The target is a HEPN domain-containing protein from the TACK group of archaea, and the sequence used here may be just one domain of it. The site lies on two helical stretches, one near each end of the chain, where charged side chains are mixed with hydrophobic ones.

Target sequence: MSKEHIKRWLTKAHENLRVAESATREGFYSAACFHSQQAAELALKGLILHKLGIQQLTHSLTELAERVSEVEQLSLPSLEDLRWLQDRYLQARYPNARLSEYSRDEAERALRIAKKVLEEVAERVR

The binder is a 113-residue nanobody, starting from: EVQLVESGGGVVQPGGSLRLSCVASRIDVELSDMAWYRQTPGNQRDWLATIAHTGSLNYADSVKGRFTVSRDNAKNTVYLQMNSLRPEDTALYYCRDNLFGYWGQGTLVTVSS

Here is the predicted structure of the unmutated complex.
Amino acid sequence: MSKEHIKRWLTKAHENLRVAESATREGFYSAACFHSQQAAELALKGLILHKLGIQQLTHSLTELAERVSEVEQLSLPSLEDLRWLQDRYLQARYPNARLSEYSRDEAERALRIAKKVLEEVAERVR
Amino acid sequence: EVQLVESGGGVVQPGGSLRLSCVASRIDVELSDMAWYRQTPGNQRDWLATIAHTGSLNYADSVKGRFTVSRDNAKNTVYLQMNSLRPEDTALYYCRDNLFGYWGQGTLVTVSS
Repeated sequence: MSKEHIKRWLTKAHENLRVAESATREGFYSAACFHSQQAAELALKGLILHKLGIQQLTHSLTELAERVSEVEQLSLPSLEDLRWLQDRYLQARYPNARLSEYSRDEAERALRIAKKVLEEVAERVR
Repeated sequence: EVQLVESGGGVVQPGGSLRLSCVASRIDVELSDMAWYRQTPGNQRDWLATIAHTGSLNYADSVKGRFTVSRDNAKNTVYLQMNSLRPEDTALYYCRDNLFGYWGQGTLVTVSS
């Protein structure tokens, strides 16, 4: 698969990370978690497409991470961290999935997880 | 981890020029917002210049017209061209990735006769 395809996925992943950073600064913590998950998801999907030529339809970070581990030795965040982040995505996407408010600590943790994923993927595509 | 490695510092006379380099790992400088800062002892780091992912350039008034930021995406490297150097430009110069929040270790520039 050409490097142009993976670059498109990484560009979208960086856009989501940029939105998540801005959302955190502005106090929109559920949006920050949502876009942090999207950044990680897009980066992993781009890497899988690049290495295997297979497009993934799942939103599950743990499934994507397991798929990547079959072909790459990445230092990804733990499956616990990835599951934690994907749960925030699900909670943010569906009204009434979560009644409690999102916190700044959650937004910051989501950003750290997403940044780590993007860092590991970037190393593998250069 | 992300590493930003600055180089190109040294000792120059007033009016001289230097080109600083910042080589990045584990991030793409093209997709990030990269910046240069400098620091003198006992002071906070002062922002100098930014090259955004869009290619947009911004400069602090203190260096506008003398310093130019640029990048080479193929080498994953950001540059700071410093011209018409003055003794007050003496400082430790840092590269920063403003999206991921990482700093380099810095490279020393001394402007002295």

All structures and binding effects here are computed rather than measured. Residues are numbered sequentially along each chain, not by an antibody scheme. Each candidate is made from, and compared with, the parent sequence, meaning the best design up to that point.

## Candidate 1: R26S

The binder's Arg26, in CDR1, forms a salt bridge with the target's Glu120, packs against Glu123 and hydrogen bonds to it through the backbone. R26S is expected to weaken binding. No reliable pose emerges, so there are no new contacts to read. Serine is short and neutral, and probably cannot replace arginine's long reach to these acidic residues.

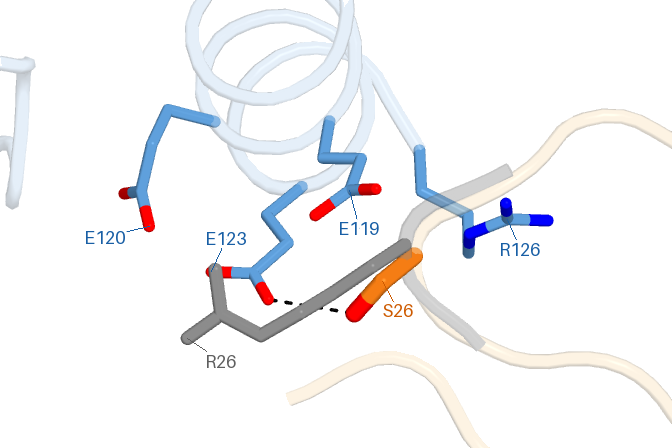
R26S near target Glu119, Glu120, Glu123 and Arg126, with the old side chain gray, the new one orange and target residues blue. The close-ups each come from a single predicted structure, whose polar contacts are dashed; only those that persist from model to model count as bonds in the text.

## Candidate 2: L31Q

Leu31, also in CDR1, rests on the target's Leu10 and His14 and makes a backbone hydrogen bond to Arg18. Against the parent sequence, L31Q likely loses on binding, and its placement is uncertain. Glutamine still has the backbone for that bond, so the likelier problem is a polar amide where a hydrophobic side chain covered Leu10.

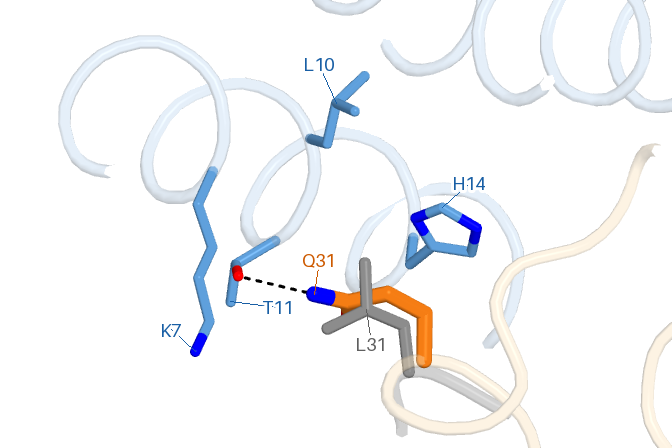
L31Q with target Lys7, Leu10, Thr11 and His14.

## Candidate 3: R26N

This swap returns to the binder's Arg26, the partner of target Glu120 and Glu123. The predicted consequence of R26N is greatly weakened binding, with no dependable pose. Asparagine, like serine, lacks both length and positive charge, which suggests that polarity alone is insufficient here. Why it fares worse than serine is unclear.

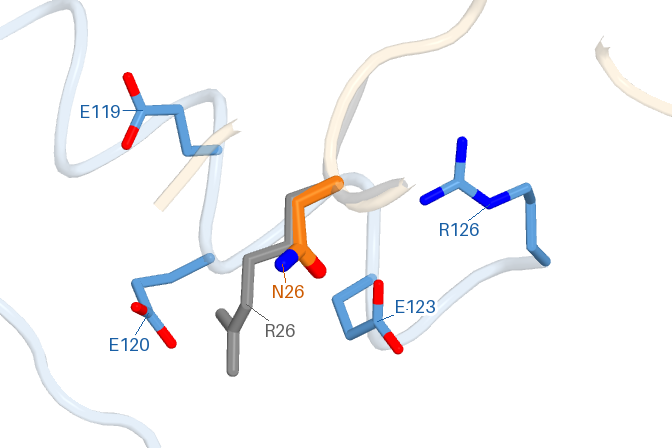
R26N laid onto the parent's pose, near target Glu120 and Glu123.

## Candidate 4: I27E + H53E

In the binder, CDR1's Ile27 makes a backbone hydrogen bond to target Arg126, while CDR2's His53 packs against target Arg18 and hydrogen bonds to it. I27E + H53E is expected to weaken binding sharply. The complex is too uncertain to inspect. Placing glutamates near arginines looks attractive, but charge pairing needs suitable geometry, and both original side chains may supply useful packing. Either swap could be responsible.

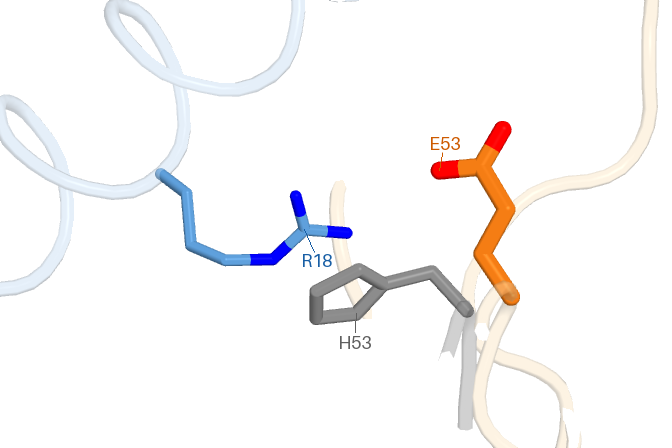
H53E laid onto the parent's pose, beside target Arg18.

## Candidate 5: V29I + L31Y

The binder's Val29 has no consistent contact with the target, whereas Leu31 touches target Leu10, His14 and Arg18. Against the parent sequence, V29I + L31Y likely wins on binding, so both swaps carry forward.

Tyr31 keeps leucine's contacts and adds packing against target Thr11. Ile29 still makes no steady contact, and the binder's Asp33 loses its salt bridge to Arg18. The broad aromatic ring plausibly covers more of the helix, although Ile29 could help by shaping the loop, and the two effects cannot be separated.

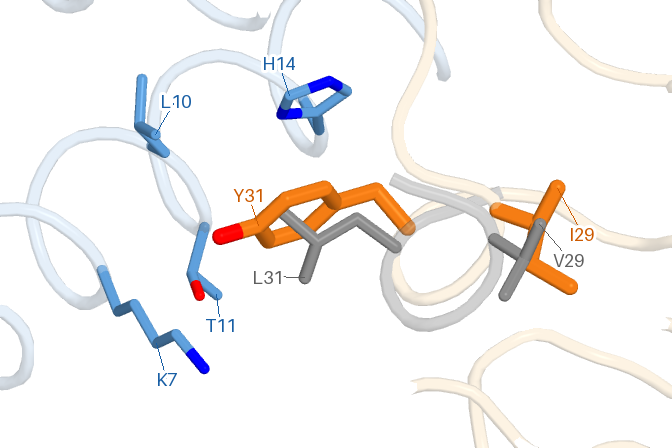
V29I + L31Y with target Lys7, Leu10, Thr11 and His14.

## Candidate 6: L99N + F100N

These neighbors sit in CDR3. Leu99 lies against target Leu17 and Arg18, and Phe100 spans both helices, touching His14, Leu17, Lys115, Leu118 and Glu119. The predicted consequence of L99N + F100N is much weaker binding, and no trustworthy pose results. Two small amides are probably poor cover for the target's leucines, though the loss cannot be divided between the swaps.

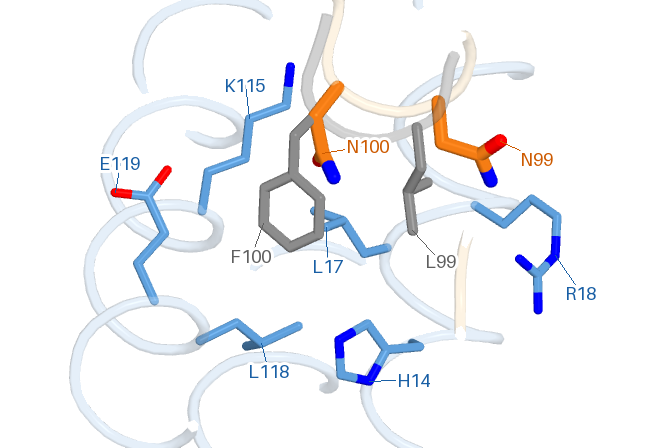
L99N + F100N laid onto the parent's pose, around target Leu17, Arg18, Lys115 and Leu118.

## Candidate 7: Y31N

The binder's Tyr31 covers target Leu10, Thr11 and His14, with its backbone bonded to Arg18. Y31N is expected to weaken binding substantially. The prediction settles on no clear arrangement. Together with the glutamine result, this suggests that position 31 needs a sizable nonpolar surface, which leucine and tyrosine offer and the amides do not.

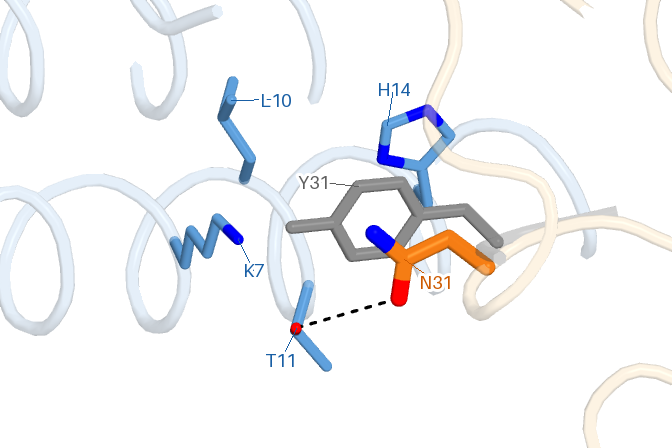
Y31N with target Lys7, Leu10, Thr11 and His14.

## Candidate 8: Y31H + F100N

Here both of the binder's aromatic rings next to target His14 change: Tyr31, which also touches Leu10 and Thr11, and Phe100, which reaches Leu17 and Leu118. Against the parent sequence, Y31H + F100N likely loses on binding by a wide margin. Its pose is unresolved. Both replacements are smaller and more polar, so lost packing is plausible, but histidine cannot be judged separately from the asparagine.

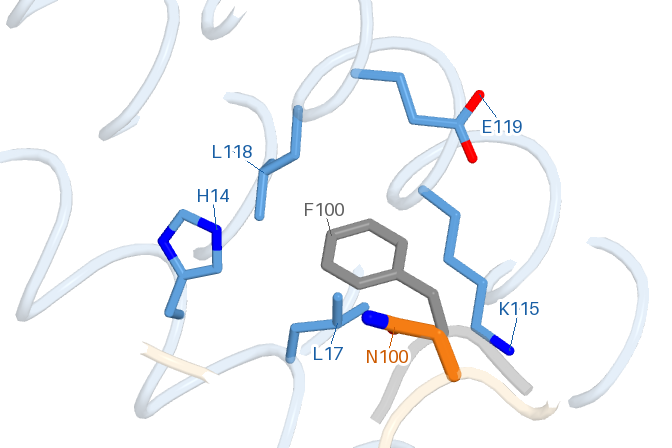
F100N laid onto the parent's pose, among target His14, Leu17, Lys115, Leu118 and Glu119.

## Candidate 9: D28R + F100L

CDR1's Asp28 forms a salt bridge with target Arg126, and the binder's Phe100 sits between the two helices. The predicted consequence of D28R + F100L is a large drop in binding, without a credible pose. Arg28 would put a positive charge near Arg126, while leucine stays hydrophobic but may fill less of the space around Leu17 and Leu118. Either could account for the result.

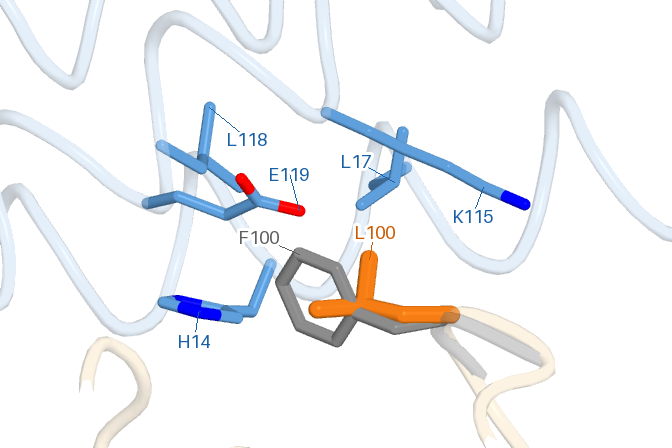
F100L among target His14, Leu17, Lys115, Leu118 and Glu119.

## Candidate 10: E30Q + F100K

Glu30 in CDR1 pairs with target Lys7, and the binder's Phe100 packs against a patch that includes Leu17, Leu118 and Lys115. E30Q + F100K is expected to weaken binding severely. The nanobody cannot be placed with confidence. Glutamine gives up the charge pair, and lysine may bring a charge onto hydrophobic surface near another lysine. Their individual costs are unknown.

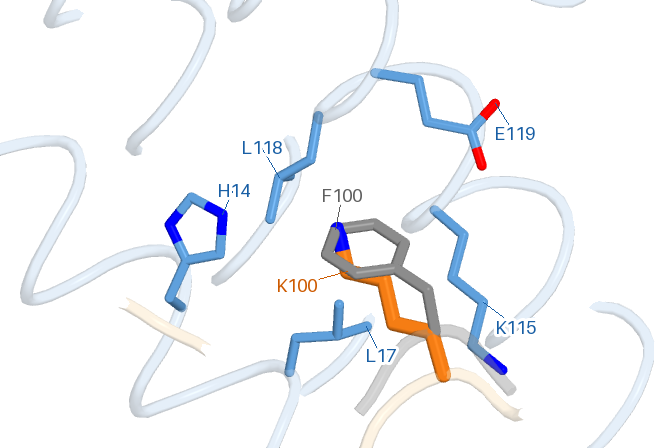
F100K laid onto the parent's pose, near target Leu17, Lys115, Leu118 and Glu119.

## Candidate 11: L99F

The binder's Leu99 packs against target Leu17 and Arg18. Against the parent sequence, L99F likely loses heavily on binding, and no firm pose is found. Because this single swap keeps the position hydrophobic, shape seems to matter: a rigid ring may not fit where branched leucine does.

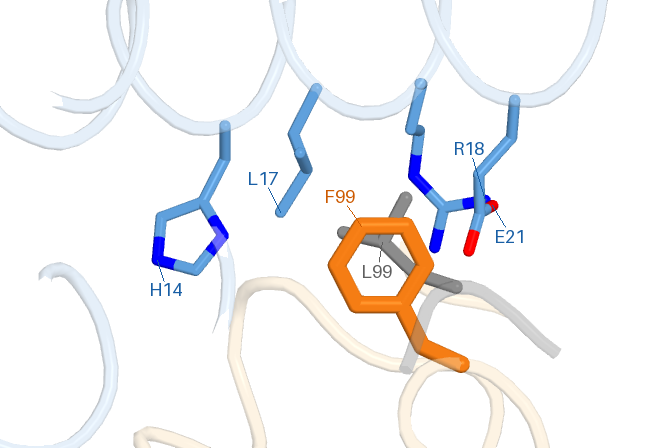
L99F with target His14, Leu17, Arg18 and Glu21.

## Candidate 12: L99E

This time Leu99, the binder's contact with target Leu17 and Arg18, becomes acidic. The predicted consequence of L99E is far weaker binding, with the docking left uncertain. Glutamate could in principle pair with Arg18, but it would also put a carboxylate by Leu17 and near the target's Glu21. Taken with L99F, this points to a need for both nonpolar character and the right size.

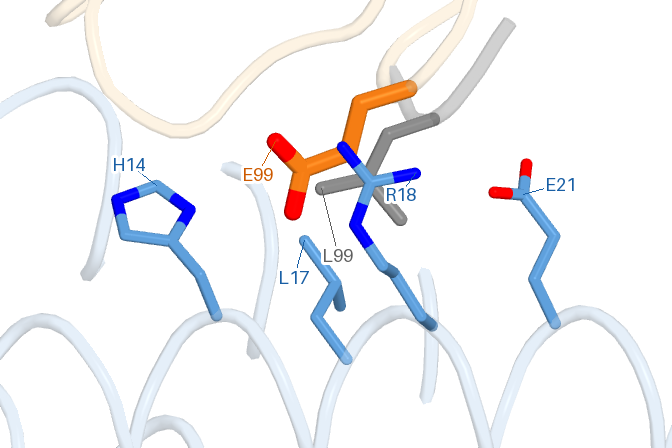
L99E with target His14, Leu17, Arg18 and Glu21.

## Candidate 13: E30Y + L99Y

Tyrosines replace the binder's Glu30, which pairs with target Lys7, and Leu99, which touches Leu17 and Arg18. E30Y + L99Y is expected to weaken binding greatly. There is no convincing pose to examine. The result fits the idea that position 99 has little room for a ring, although the change at position 30 may contribute too.

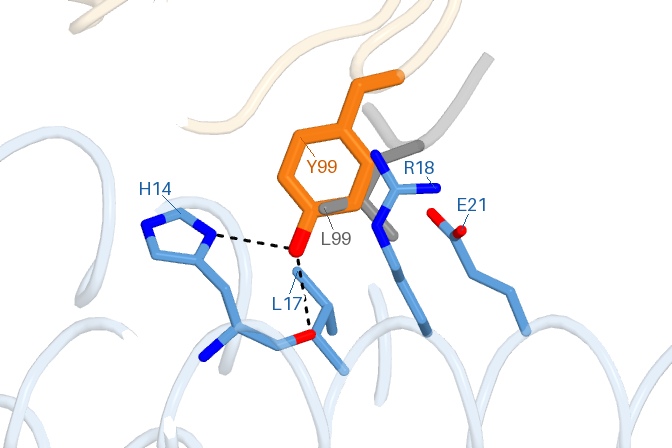
L99Y with target His14, Leu17, Arg18 and Glu21.

## Candidate 14: H53D + F100H

The binder's His53 packs and hydrogen bonds with target Arg18, while Phe100 contacts both helices. Against the parent sequence, H53D + F100H likely loses badly on binding, and its orientation remains unsettled. Aspartate removes the ring beside Arg18, and histidine offers a smaller, more polar ring to Leu17 and Leu118. Lost packing at either position is a reasonable guess.

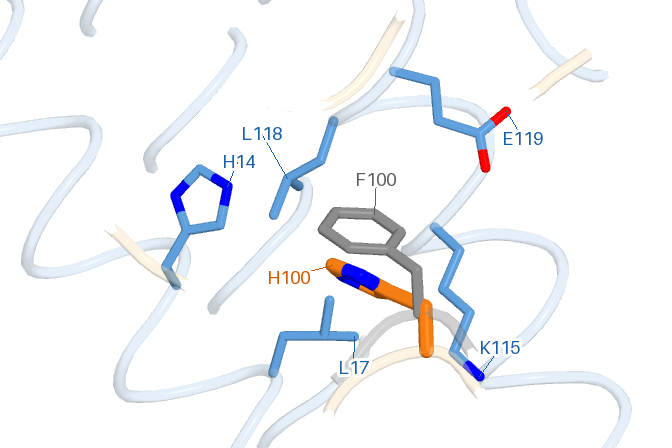
F100H laid onto the parent's pose, among target His14, Leu17, Lys115, Leu118 and Glu119.

## Candidate 15: D28L

The binder's Asp28 holds a salt bridge to target Arg126. The predicted consequence of D28L is strengthened binding, and this becomes the parent sequence.

Leu28 packs against target Ala122 and Arg126. The original salt bridge is gone, as is the one between binder Glu30 and target Lys7. Exposed charge pairs compete with water and often contribute little, so covering alanine and the hydrocarbon part of arginine is probably the better trade.

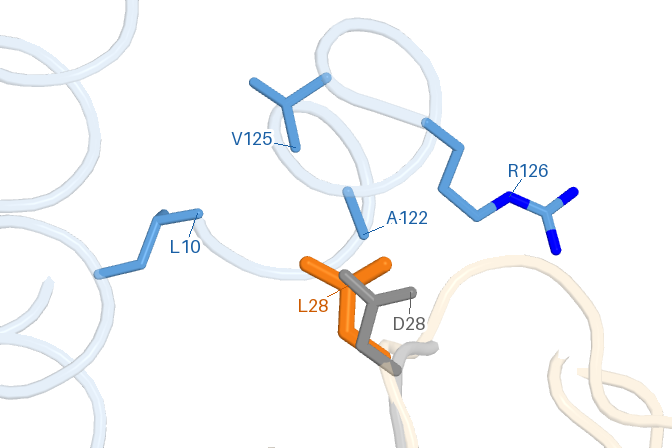
D28L with target Leu10, Ala122, Val125 and Arg126.

## Candidate 16: S32I

Ser32 in CDR1 has no persistent contact with the target. S32I is expected to improve binding, and the swap is kept.

Ile32 only grazes target His14. Meanwhile, the binder's Phe100 stops packing on His14, and Arg26 stops packing on Glu123. These contacts do not explain the gain, though a bulkier side chain might help settle the loop.

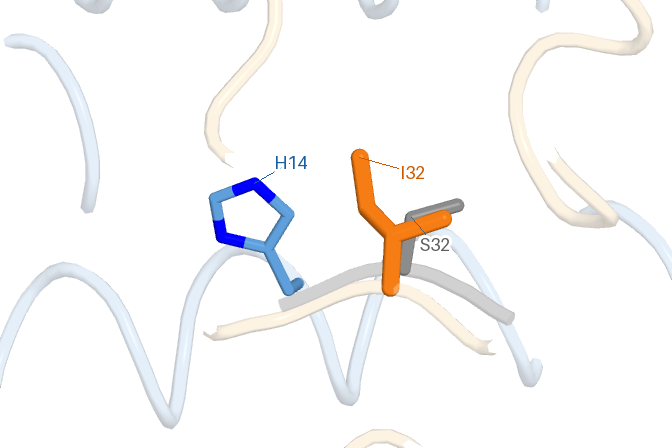
S32I beside target His14.

## What this target wants

The best design overall is candidate 16, carrying D28L + V29I + L31Y + S32I, all in CDR1. It has a confidently modelled interface and is predicted to bind far better than the starting nanobody.

Final sequence: EVQLVESGGGVVQPGGSLRLSCVASRILIEYIDMAWYRQTPGNQRDWLATIAHTGSLNYADSVKGRFTVSRDNAKNTVYLQMNSLRPEDTALYYCRDNLFGYWGQGTLVTVSS

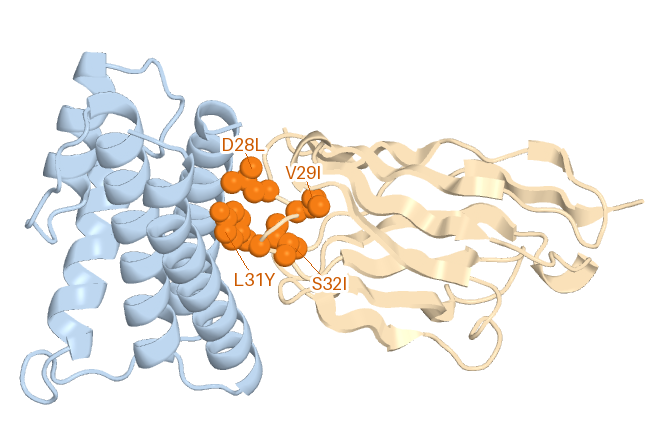
The final complex, with the target pale blue, the binder pale orange and side chains that differ from the start as orange spheres.

The predictions favor well-fitted hydrophobic packing across both helices. In CDR1, that means leucine at 28 against target Ala122, Val125 and Arg126, and a large side chain such as tyrosine at 31 over Leu10, Thr11 and His14. Isoleucine is favored over serine at 32, while isoleucine at 29 has no separate evidence behind it.

In CDR3, they favor leucine at 99 against target Leu17 and Arg18, and phenylalanine at 100 against Leu17, Lys115, Leu118 and Glu119. The case for Phe100 is less direct, since every replacement comes with a second swap.

Around this core, the predictions favor a long positive side chain at 26, where arginine ends up forming salt bridges with target Glu120 and Glu123 despite nearby Lys116. The binder also retains His53 against Arg18, and Val2 and Tyr102 against Glu119, though none of these is tested alone.

The swaps to avoid are short neutral residues at 26, amides at 31, and rings or acids at 99. Acids placed near target arginines deserve caution too: none of those candidates helps, and the design's predicted binding improves even as it gives up the salt bridges from binder positions 28, 30 and 33.